The target was a DUF721 domain-containing protein from Cyanobacteriota.

Target sequence: MNWFAQLTRLILDFYRENPVELRQLQGLKACRLSRRWGVLRIECRDRQVAETLLAAQDLLKEPISELRIAHQINILVNGVLISSLVVDPTKLTFS

Starting antibody Fv, with each chain numbered sequentially: VH: QVQLVQSGAEVKKPGSSVKVSCKASGGTFKYYSIHWVRQAPGQGLEWIGRIYTLRDTTNYNQKFKGRATITADKSTSTAYMELSSLRSEDTAVYYCARVVLFGGYNLDYWGQGTLVTVSS VL: QIQLTQSPSSLSASVGDRVTITCSASSSVDDLYWYQQKPGKAPKAWIYYASNLASGVPSRFSGSGSGTDYTLTISSLQPEDFATYYCQQYDSLLFTFGGGTKVEIK

In silico complex, binder last:
């Protein structure tokens, strides 16, 4: 499994037993993920994919915060930044 | 070393309930999915259900839905399975077993089993 | 939900024999797992992802298959291999076990 496929797998597997949430993040399979200097870059196939991920941004942020993958998420289409999301530290509530 | 230690054997009357505990040690409990599997005397393995401790979500074999309740206490690293309205056919050894997040769906560590005998 | 049918349900073989156990799924599965259980003991993880041996499993064991048809093979049966072997799969939040194959040594 290549580096990019591994990041997508970590995020999706966080929800592998939560199919309602998992379905909302399936658009990640149409994206290329990379990480550098605490920033997760999500290069989406098209704007529609980017918009589905933005609609589910709280679900996207949760695994990234819990697993300490990144502090910021940049969502791009064709190299153009669509949105930049701040990710809180690992103090998210789990009860 | 990961260990799962279960509560001791129980003898129960029909119509009552049993609650079996499963204490985990040697790993990071919040990343476990704790499964419950039973085995009646001379029979095969039967999956009851599981709890994914990180998100507190449960799933059950439809056969046990309404009678089985699976919970977890992260502060004590302990999972519980309660089975209500017991019948003689619920006599079995009850196992807990672990699936680790980010691995496959294999049950890699098993508890020692808890014999529950239901007799009138 | 997916049903797993193991065949045979039991067998008796001599030390040194090649033994093959099958597990057939009612529809295609991505991942198949095998367990060994000895009498009075909890099952042990034996093979994962259809063909990968768990830690400590002797190399005489192998697994193969894809889709609906899977096998566990013991190339040269040893006395310590008498046990019941179960296959297991995961689909749609549900775990399913096969009925088991009991291996007895003559």
């Amino acid at each position: 499994m290549n580096w990019f496929a591994q990041l997508t797998r970590l995020i999706l597997d966080f929800y592998r037993e939560n199919p309602v949430e998992l379905r909302q993040l399936q658009g990640l399979k149409a994206c290329r993920l990379s990480r550098r200097w605490g920033v997760l870059r999500i290069e989406c196939r098209d704007r529609q994919v980017a918009e589905t991920l933005l609609a589910a941004q709280d679900l996207l942020k949760e695994p990234i915060s819990e697993l300490r993958i990144a502090h910021q998420i940049n969502i791009l289409v064709n190299g153009v930044l669509i949105s930049s999301l701040v990710v809180d530290p690992t103090k998210l509530t789990f009860s | 070393q990961v260990q799962l230690v279960q509560s001791g054997a129980e003898v129960k009357k029909p119509g009552s309930s049993v609650k079996v505990s499963c204490k985990a040690s040697g790993g990071t409990f919040k990343y476990y999915s704790i499964h419950w599997v039973r085995q009646a005397p001379g029979q095969g393995l039967e999956w009851i259900g599981r709890i994914y401790t990180l998100r507190d979500t449960t799933n059950y074999n439809q056969k046990f839905k309404g009678r089985a309740t699976i919970t977890a206490d992260k502060s004590t690293s302990t999972a519980y399975m309660e089975l209500s309205s017991l019948r003689s056919e619920d006599t079995a050894v009850y196992y807990c077993a672990r699936v680790v997040l980010f691995g496959g769906y294999n049950l890699d560590y098993w508890g020692q089993g808890t014999l529950v005998t239901v007799s009138s | 939900q997916i049903q797993l049918t193991q065949s045979p349900s039991s067998l008796s073989a001599s030390v040194g024999d090649r033994v093959t156990i099958t597990c057939s799924a009612s529809s295609s599965v991505d991942d198949l797992y095998w367990y060994q259980q000895k009498p009075g003991k909890a099952p042990k993880a034996w093979i994962y992802y259809a063909s990968n041996l768990a830690s400590g499993v002797p190399s005489r064991f192998s697994g193969s298959g894809s889709g609906t048809d899977y096998t566990l093979t013991i190339s040269s049966l040893q006395p310590e291999d008498f046990a019941t072997y179960y296959c297991q799969q995961y689909d749609s939040l549900l775990f399913t076990f096969g009925g088991g194959t009991k291996v007895e040594i003559k």

All structures and binding effects here were predicted by computer, not measured.

The first mutant, heavy L54I, probably bound the target better than the starting design. In CDR-H2, leucine and isoleucine both rested against the target's Phe14 and Glu66. Nearby, heavy Lys30 gained a hydrogen bond to the Glu66 backbone and heavy Arg55 met the target's Asn18, while heavy Tyr31 lost its hydrogen bond to Glu66. Isoleucine branches closer to the backbone, which may have adjusted the fit while keeping the site hydrophobic. This mutant became the parent, the design on which further swaps were made.

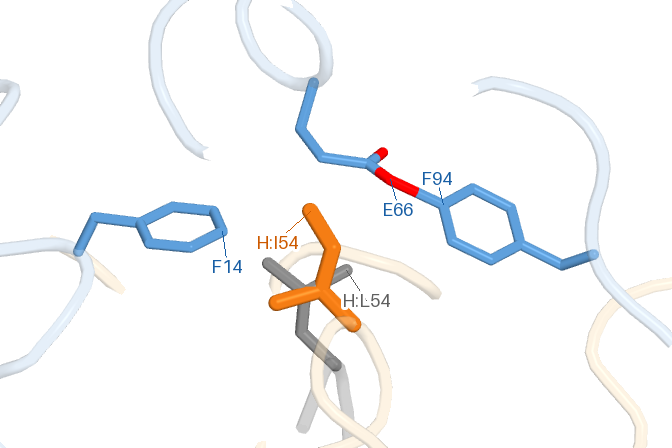
Heavy L54I beside the target's Phe14, Glu66 and Phe94, with the old side chain gray, the new one orange and target residues blue. Only one of the repeated predictions is pictured each time, with dashes for its possible hydrogen bonds; the text goes by what most predictions agree on, which may be fewer bonds.

Heavy Y31V, V100Y and Y105N together were predicted to weaken binding greatly. In the parent, heavy Tyr31 in CDR-H1 touched the target's Leu67. In CDR-H3, the Val100 backbone hydrogen-bonded to the target's Arg16, and Tyr105 lay against that same arginine. The mutant could not be placed reliably on the target, and no single swap could be blamed.

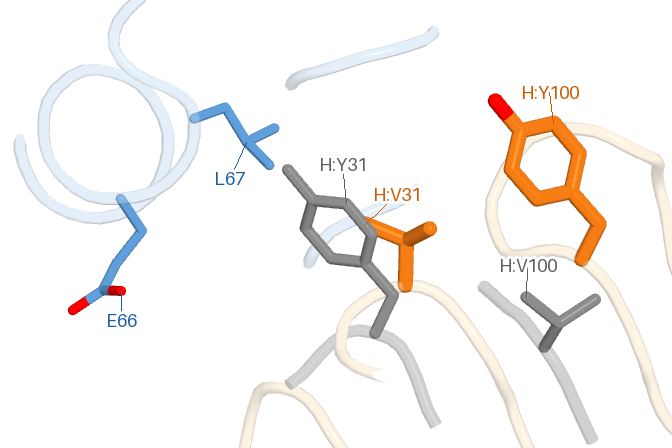
Heavy Y31V and V100Y with the target's Glu66 and Leu67.

The computed consequence of heavy Y105F was roughly preserved binding. Phenylalanine kept tyrosine's contact with the target's Arg16 and also reached Glu17. An aromatic ring can lie against arginine with or without a hydroxyl, which may explain the tie. The parent stayed as it was.

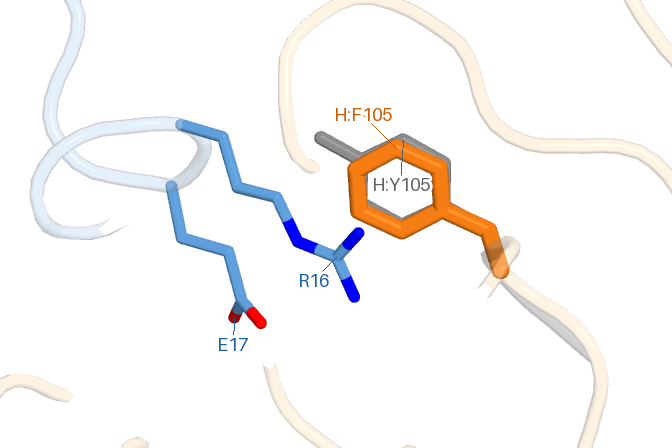
Heavy Y105F with the target's Arg16 and Glu17.

Against the parent, heavy V99T about tied on predicted affinity. This CDR-H3 valine only grazed the target's Arg16, and the similarly sized threonine grazed Arg16 and Glu17. Hydrogen bonds from heavy Lys30 to the target's Glu66 backbone and from the heavy Gly103 backbone to Arg16 disappeared at no evident cost. The swap was set aside.

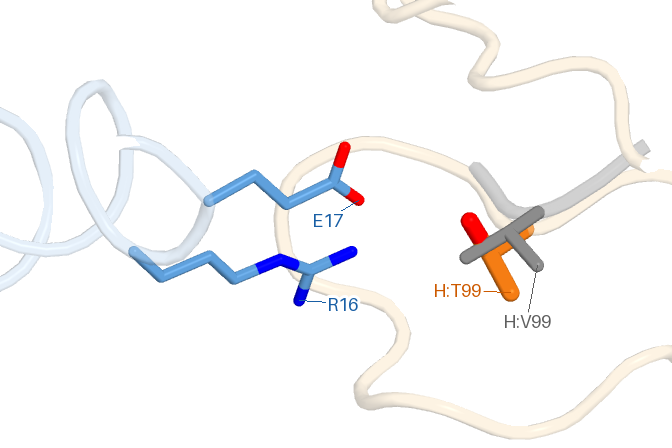
Heavy V99T with the target's Arg16 and Glu17.

With heavy R55Q present, the antibody's hold was expected to loosen sharply. Arg55 in CDR-H2 had formed salt bridges with the target's Glu21 and Glu62, hydrogen-bonded to Asn18, and nestled against Phe14 and Tyr15. Glutamine is shorter and neutral, so it presumably could not satisfy those acidic neighbors. No dependable model of the complex emerged.

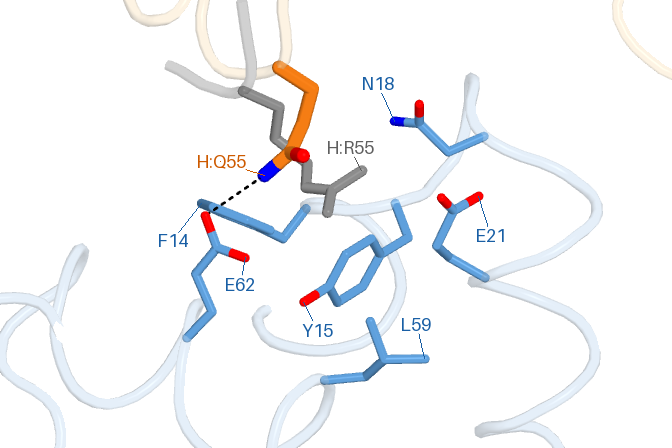
Heavy R55Q among the target's Phe14, Tyr15, Asn18, Glu21 and Glu62.

The heavy R55H mutant probably bound far worse than the parent. It too lacked a convincing position on the target. Histidine offers a ring and can form hydrogen bonds, but it is mostly uncharged at neutral pH and likely too short to replace arginine between the target's Glu21 and Glu62.

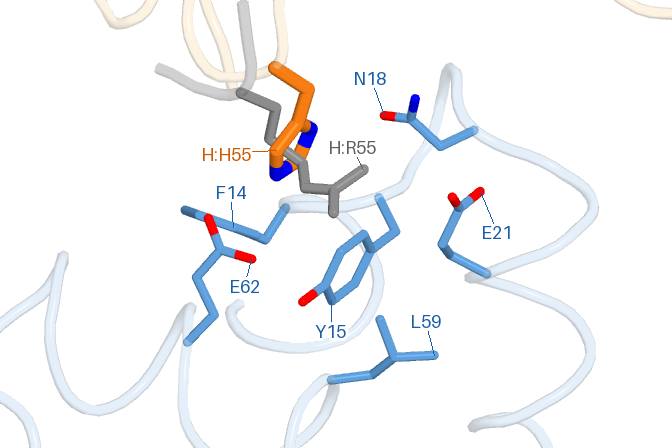
Heavy R55H among the target's Phe14, Tyr15, Asn18, Glu21 and Glu62.

Heavy I54K was predicted to weaken binding severely. Isoleucine had leaned on the target's Phe14 and Glu66, whereas the lysine mutant gave no trustworthy arrangement to inspect. A positive charge might seem attractive near Glu66, but leucine and isoleucine both fared better, suggesting that hydrophobic cover for Phe14 mattered more.

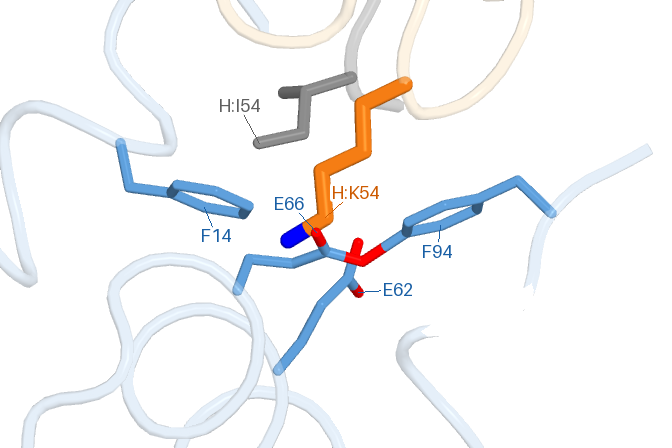
Heavy I54K overlaid on the parent's pose, with the target's Phe14, Glu62, Glu66 and Phe94.

Combining heavy V99T, heavy Y105F and light F95Y resulted in stronger predicted binding. In CDR-L3, Phe95 had made no lasting target contact, but Tyr95 touched the target's Glu17 and hydrogen-bonded to it. Heavy Phe105 lay against Arg16 and Glu17, while heavy Thr99 had no stable partner on the target. Light Tyr90 also met Glu17, and heavy Arg50 gained a hydrogen bond to its backbone. In exchange, Glu17 lost its hydrogen bond with heavy Ser33 and its contact with heavy Tyr52, and heavy Arg55 lost its hydrogen bond to the target's Asn18.

Since each heavy swap had tied alone, the new tyrosine hydroxyl, a good partner for a carboxylate, was a plausible source of the gain. Light F95Y was not tested by itself, though, so the credit belonged to the combination. All three swaps were carried into the new parent.

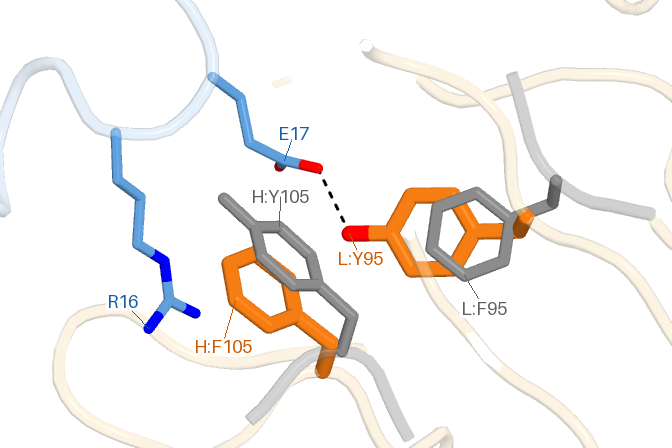
Heavy Y105F and light F95Y with the target's Arg16 and Glu17.

Against this parent, the mutant with heavy R50L, Y52R and G104P lost heavily on predicted affinity. In CDR-H2, Leu50 still touched the target's Glu17 but gave up the salt bridge, which Arg52 took over. In CDR-H3, the backbone hydrogen bonds from positions 100, 103 and 104 to the target's Arg16 vanished, although light Asp31 gained a salt bridge to it. Proline may have distorted the loop, but its effect could not be separated from those of the other swaps.

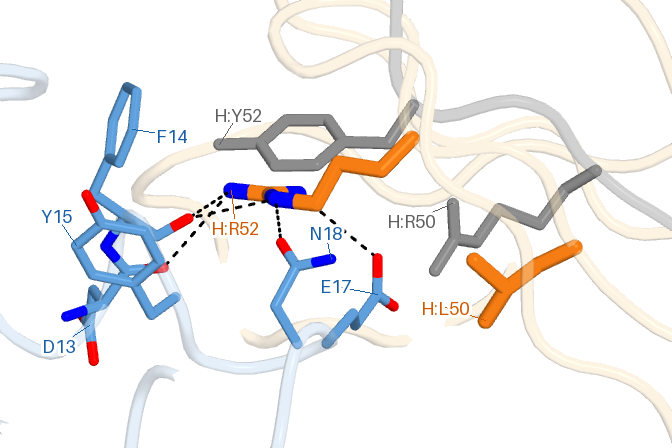
Heavy Y52R and R50L with the target's Asp13, Phe14, Tyr15, Glu17 and Asn18.

Once light Y90R was in place, the modelled grip loosened drastically. This CDR-L3 tyrosine had rested against the target's Glu17, and the mutant could not be positioned with confidence. Glu17 already paired with heavy Arg50, so another arginine, also near the target's Arg16, may have crowded the site with positive charge.

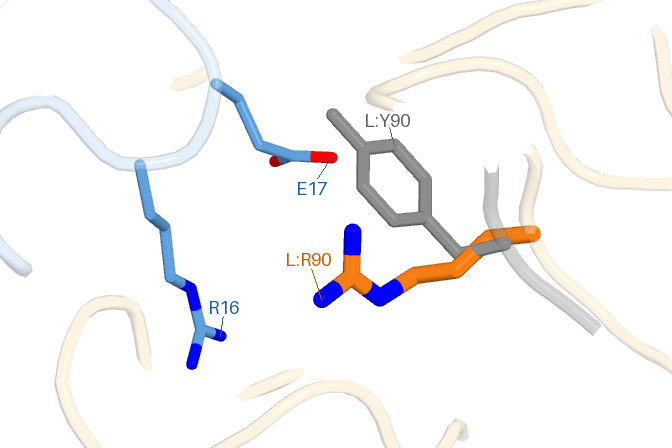
Light Y90R overlaid on the parent's pose, with the target's Arg16 and Glu17.

The mutant carrying heavy K30L, G103W and F105D probably bound much worse. It yielded no reliable complex. The swaps removed the lysine that paired with the target's Glu66, put bulk on a glycine whose backbone bonded to Arg16, and replaced the ring beside Arg16 and Glu17 with an acid. Any of these could have contributed.

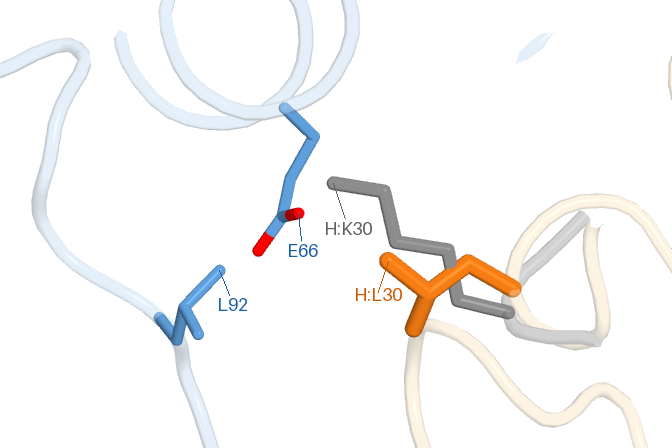
Heavy K30L overlaid on the parent's pose, with the target's Glu66 and Leu92.

The prediction for heavy Y52F, heavy N59D and light Y95F was far weaker binding. Removing the hydroxyls cost the hydrogen bonds from heavy Tyr52 to the target's Phe14 backbone and from light Tyr95 to Glu17. Heavy Asp59 in CDR-H2 only brushed Glu17, as asparagine had, but brought a like charge near it. Light Tyr90 also lost touch with Glu17. Both the missing bonds and charge repulsion were plausible causes.

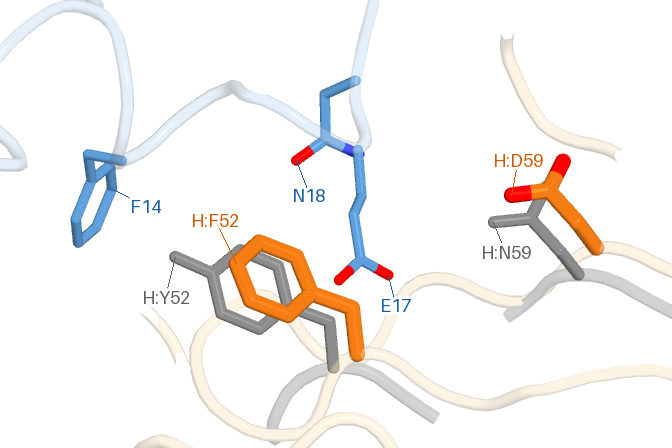
Heavy Y52F and N59D with the target's Phe14, Glu17 and Asn18.

The computed consequence of heavy V100Y alone was greatly weakened binding. Its backbone hydrogen bond to the target's Arg16 survived, and heavy Leu101 added another, while heavy Phe102 lost contact with the target's Asp13. These modest changes did not explain so large a drop, though the bigger ring may have strained CDR-H3.

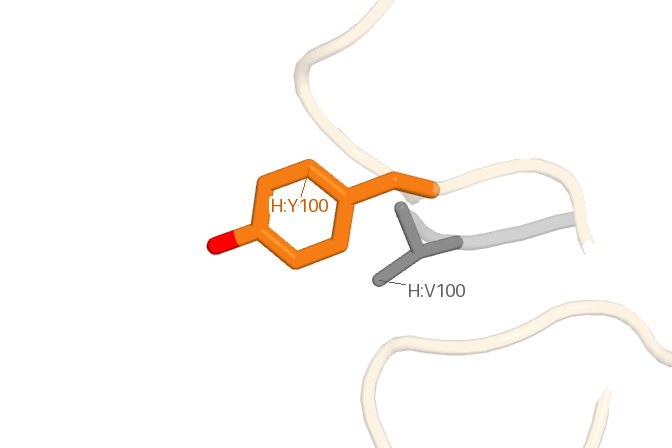
Heavy V100Y, with no target residue close enough to be drawn.

Compared with the parent, heavy G104D lost on predicted affinity. Glycine's backbone had hydrogen-bonded to the target's Arg16, whereas aspartate made no persistent contact. The target's Glu17 gained hydrogen bonds from heavy Ser33 and Thr99, but lost the one from light Tyr95 and its contacts with heavy Phe105 and light Leu93. As the proline-containing mutant also suggested, the loop may have depended on glycine's flexibility.

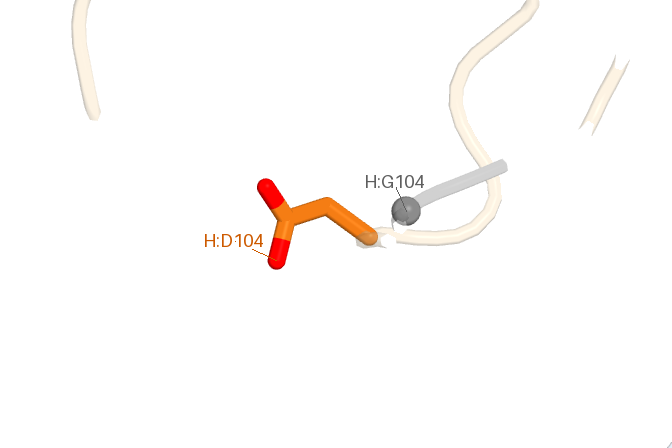
Heavy G104D, with no target residue near enough to appear.

With heavy R55Y, the hold on the target was expected to slacken greatly. The parent's arginine had bridged the target's Glu21 and Glu62 while lying against Phe14 and Tyr15, and the mutant found no credible placement. Tyrosine might suit those aromatic neighbors but, like glutamine and histidine, it probably could not make up for the lost charge.

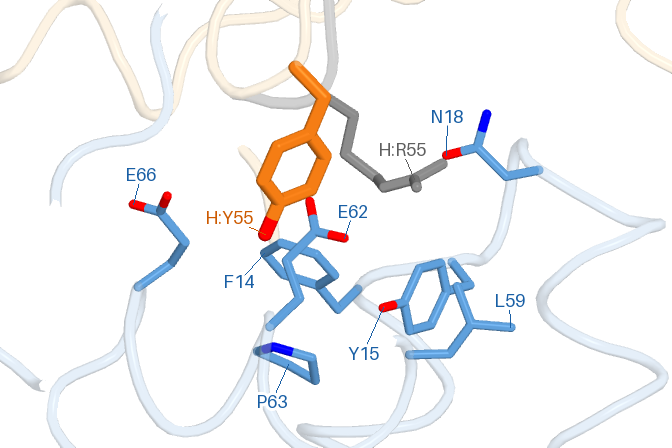
Heavy R55Y overlaid on the parent's pose, with target residues including Phe14, Tyr15, Asn18 and Glu62.

The best design overall carried heavy L54I, V99T and Y105F with light F95Y. It was predicted to bind far better than the start, with moderate confidence in the modelled interface.

Final sequence: VH: QVQLVQSGAEVKKPGSSVKVSCKASGGTFKYYSIHWVRQAPGQGLEWIGRIYTIRDTTNYNQKFKGRATITADKSTSTAYMELSSLRSEDTAVYYCARTVLFGGFNLDYWGQGTLVTVSS VL: QIQLTQSPSSLSASVGDRVTITCSASSSVDDLYWYQQKPGKAPKAWIYYASNLASGVPSRFSGSGSGTDYTLTISSLQPEDFATYYCQQYDSLLYTFGGGTKVEIK

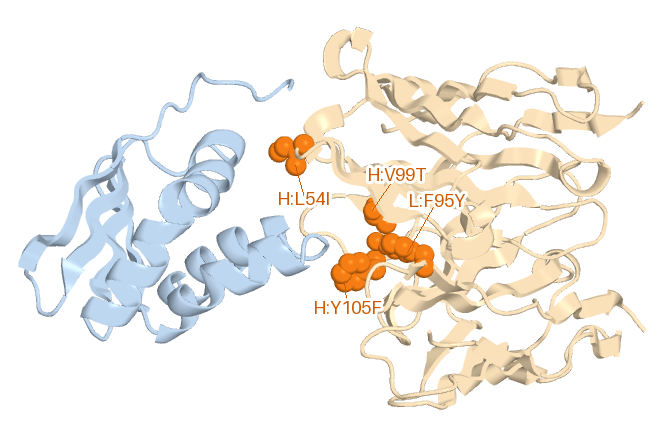
The final complex, with the target pale blue, the antibody pale orange and the side chains that differ from the start as orange spheres.

Overall, the predictions favored a binder that surrounded the target's loop at Arg16 and Glu17. Arg16 was held by the CDR-H3 backbone at heavy Val100, Gly103 and Gly104, with either tyrosine or phenylalanine at heavy 105. Glu17 suited a positive charge at heavy Arg50, a ring at light Tyr90 and, probably, a hydroxyl at light Tyr95.

Along the target's helices, the favored design kept heavy Arg55 for Glu21 and Glu62, and heavy Lys30 for Glu66. It met Phe14 with hydrophobic heavy Ile54 and hydrogen-bonding heavy Tyr52, and covered Leu10 and Leu67 with heavy Phe102. The predictions argued most clearly against replacing heavy Arg55, putting a positive charge at heavy 54 or light 90, placing a bulky ring at heavy 100, or trading heavy Gly104 for an acid. An opposite charge nearby on the target was not, by itself, a good reason to add a charged side chain.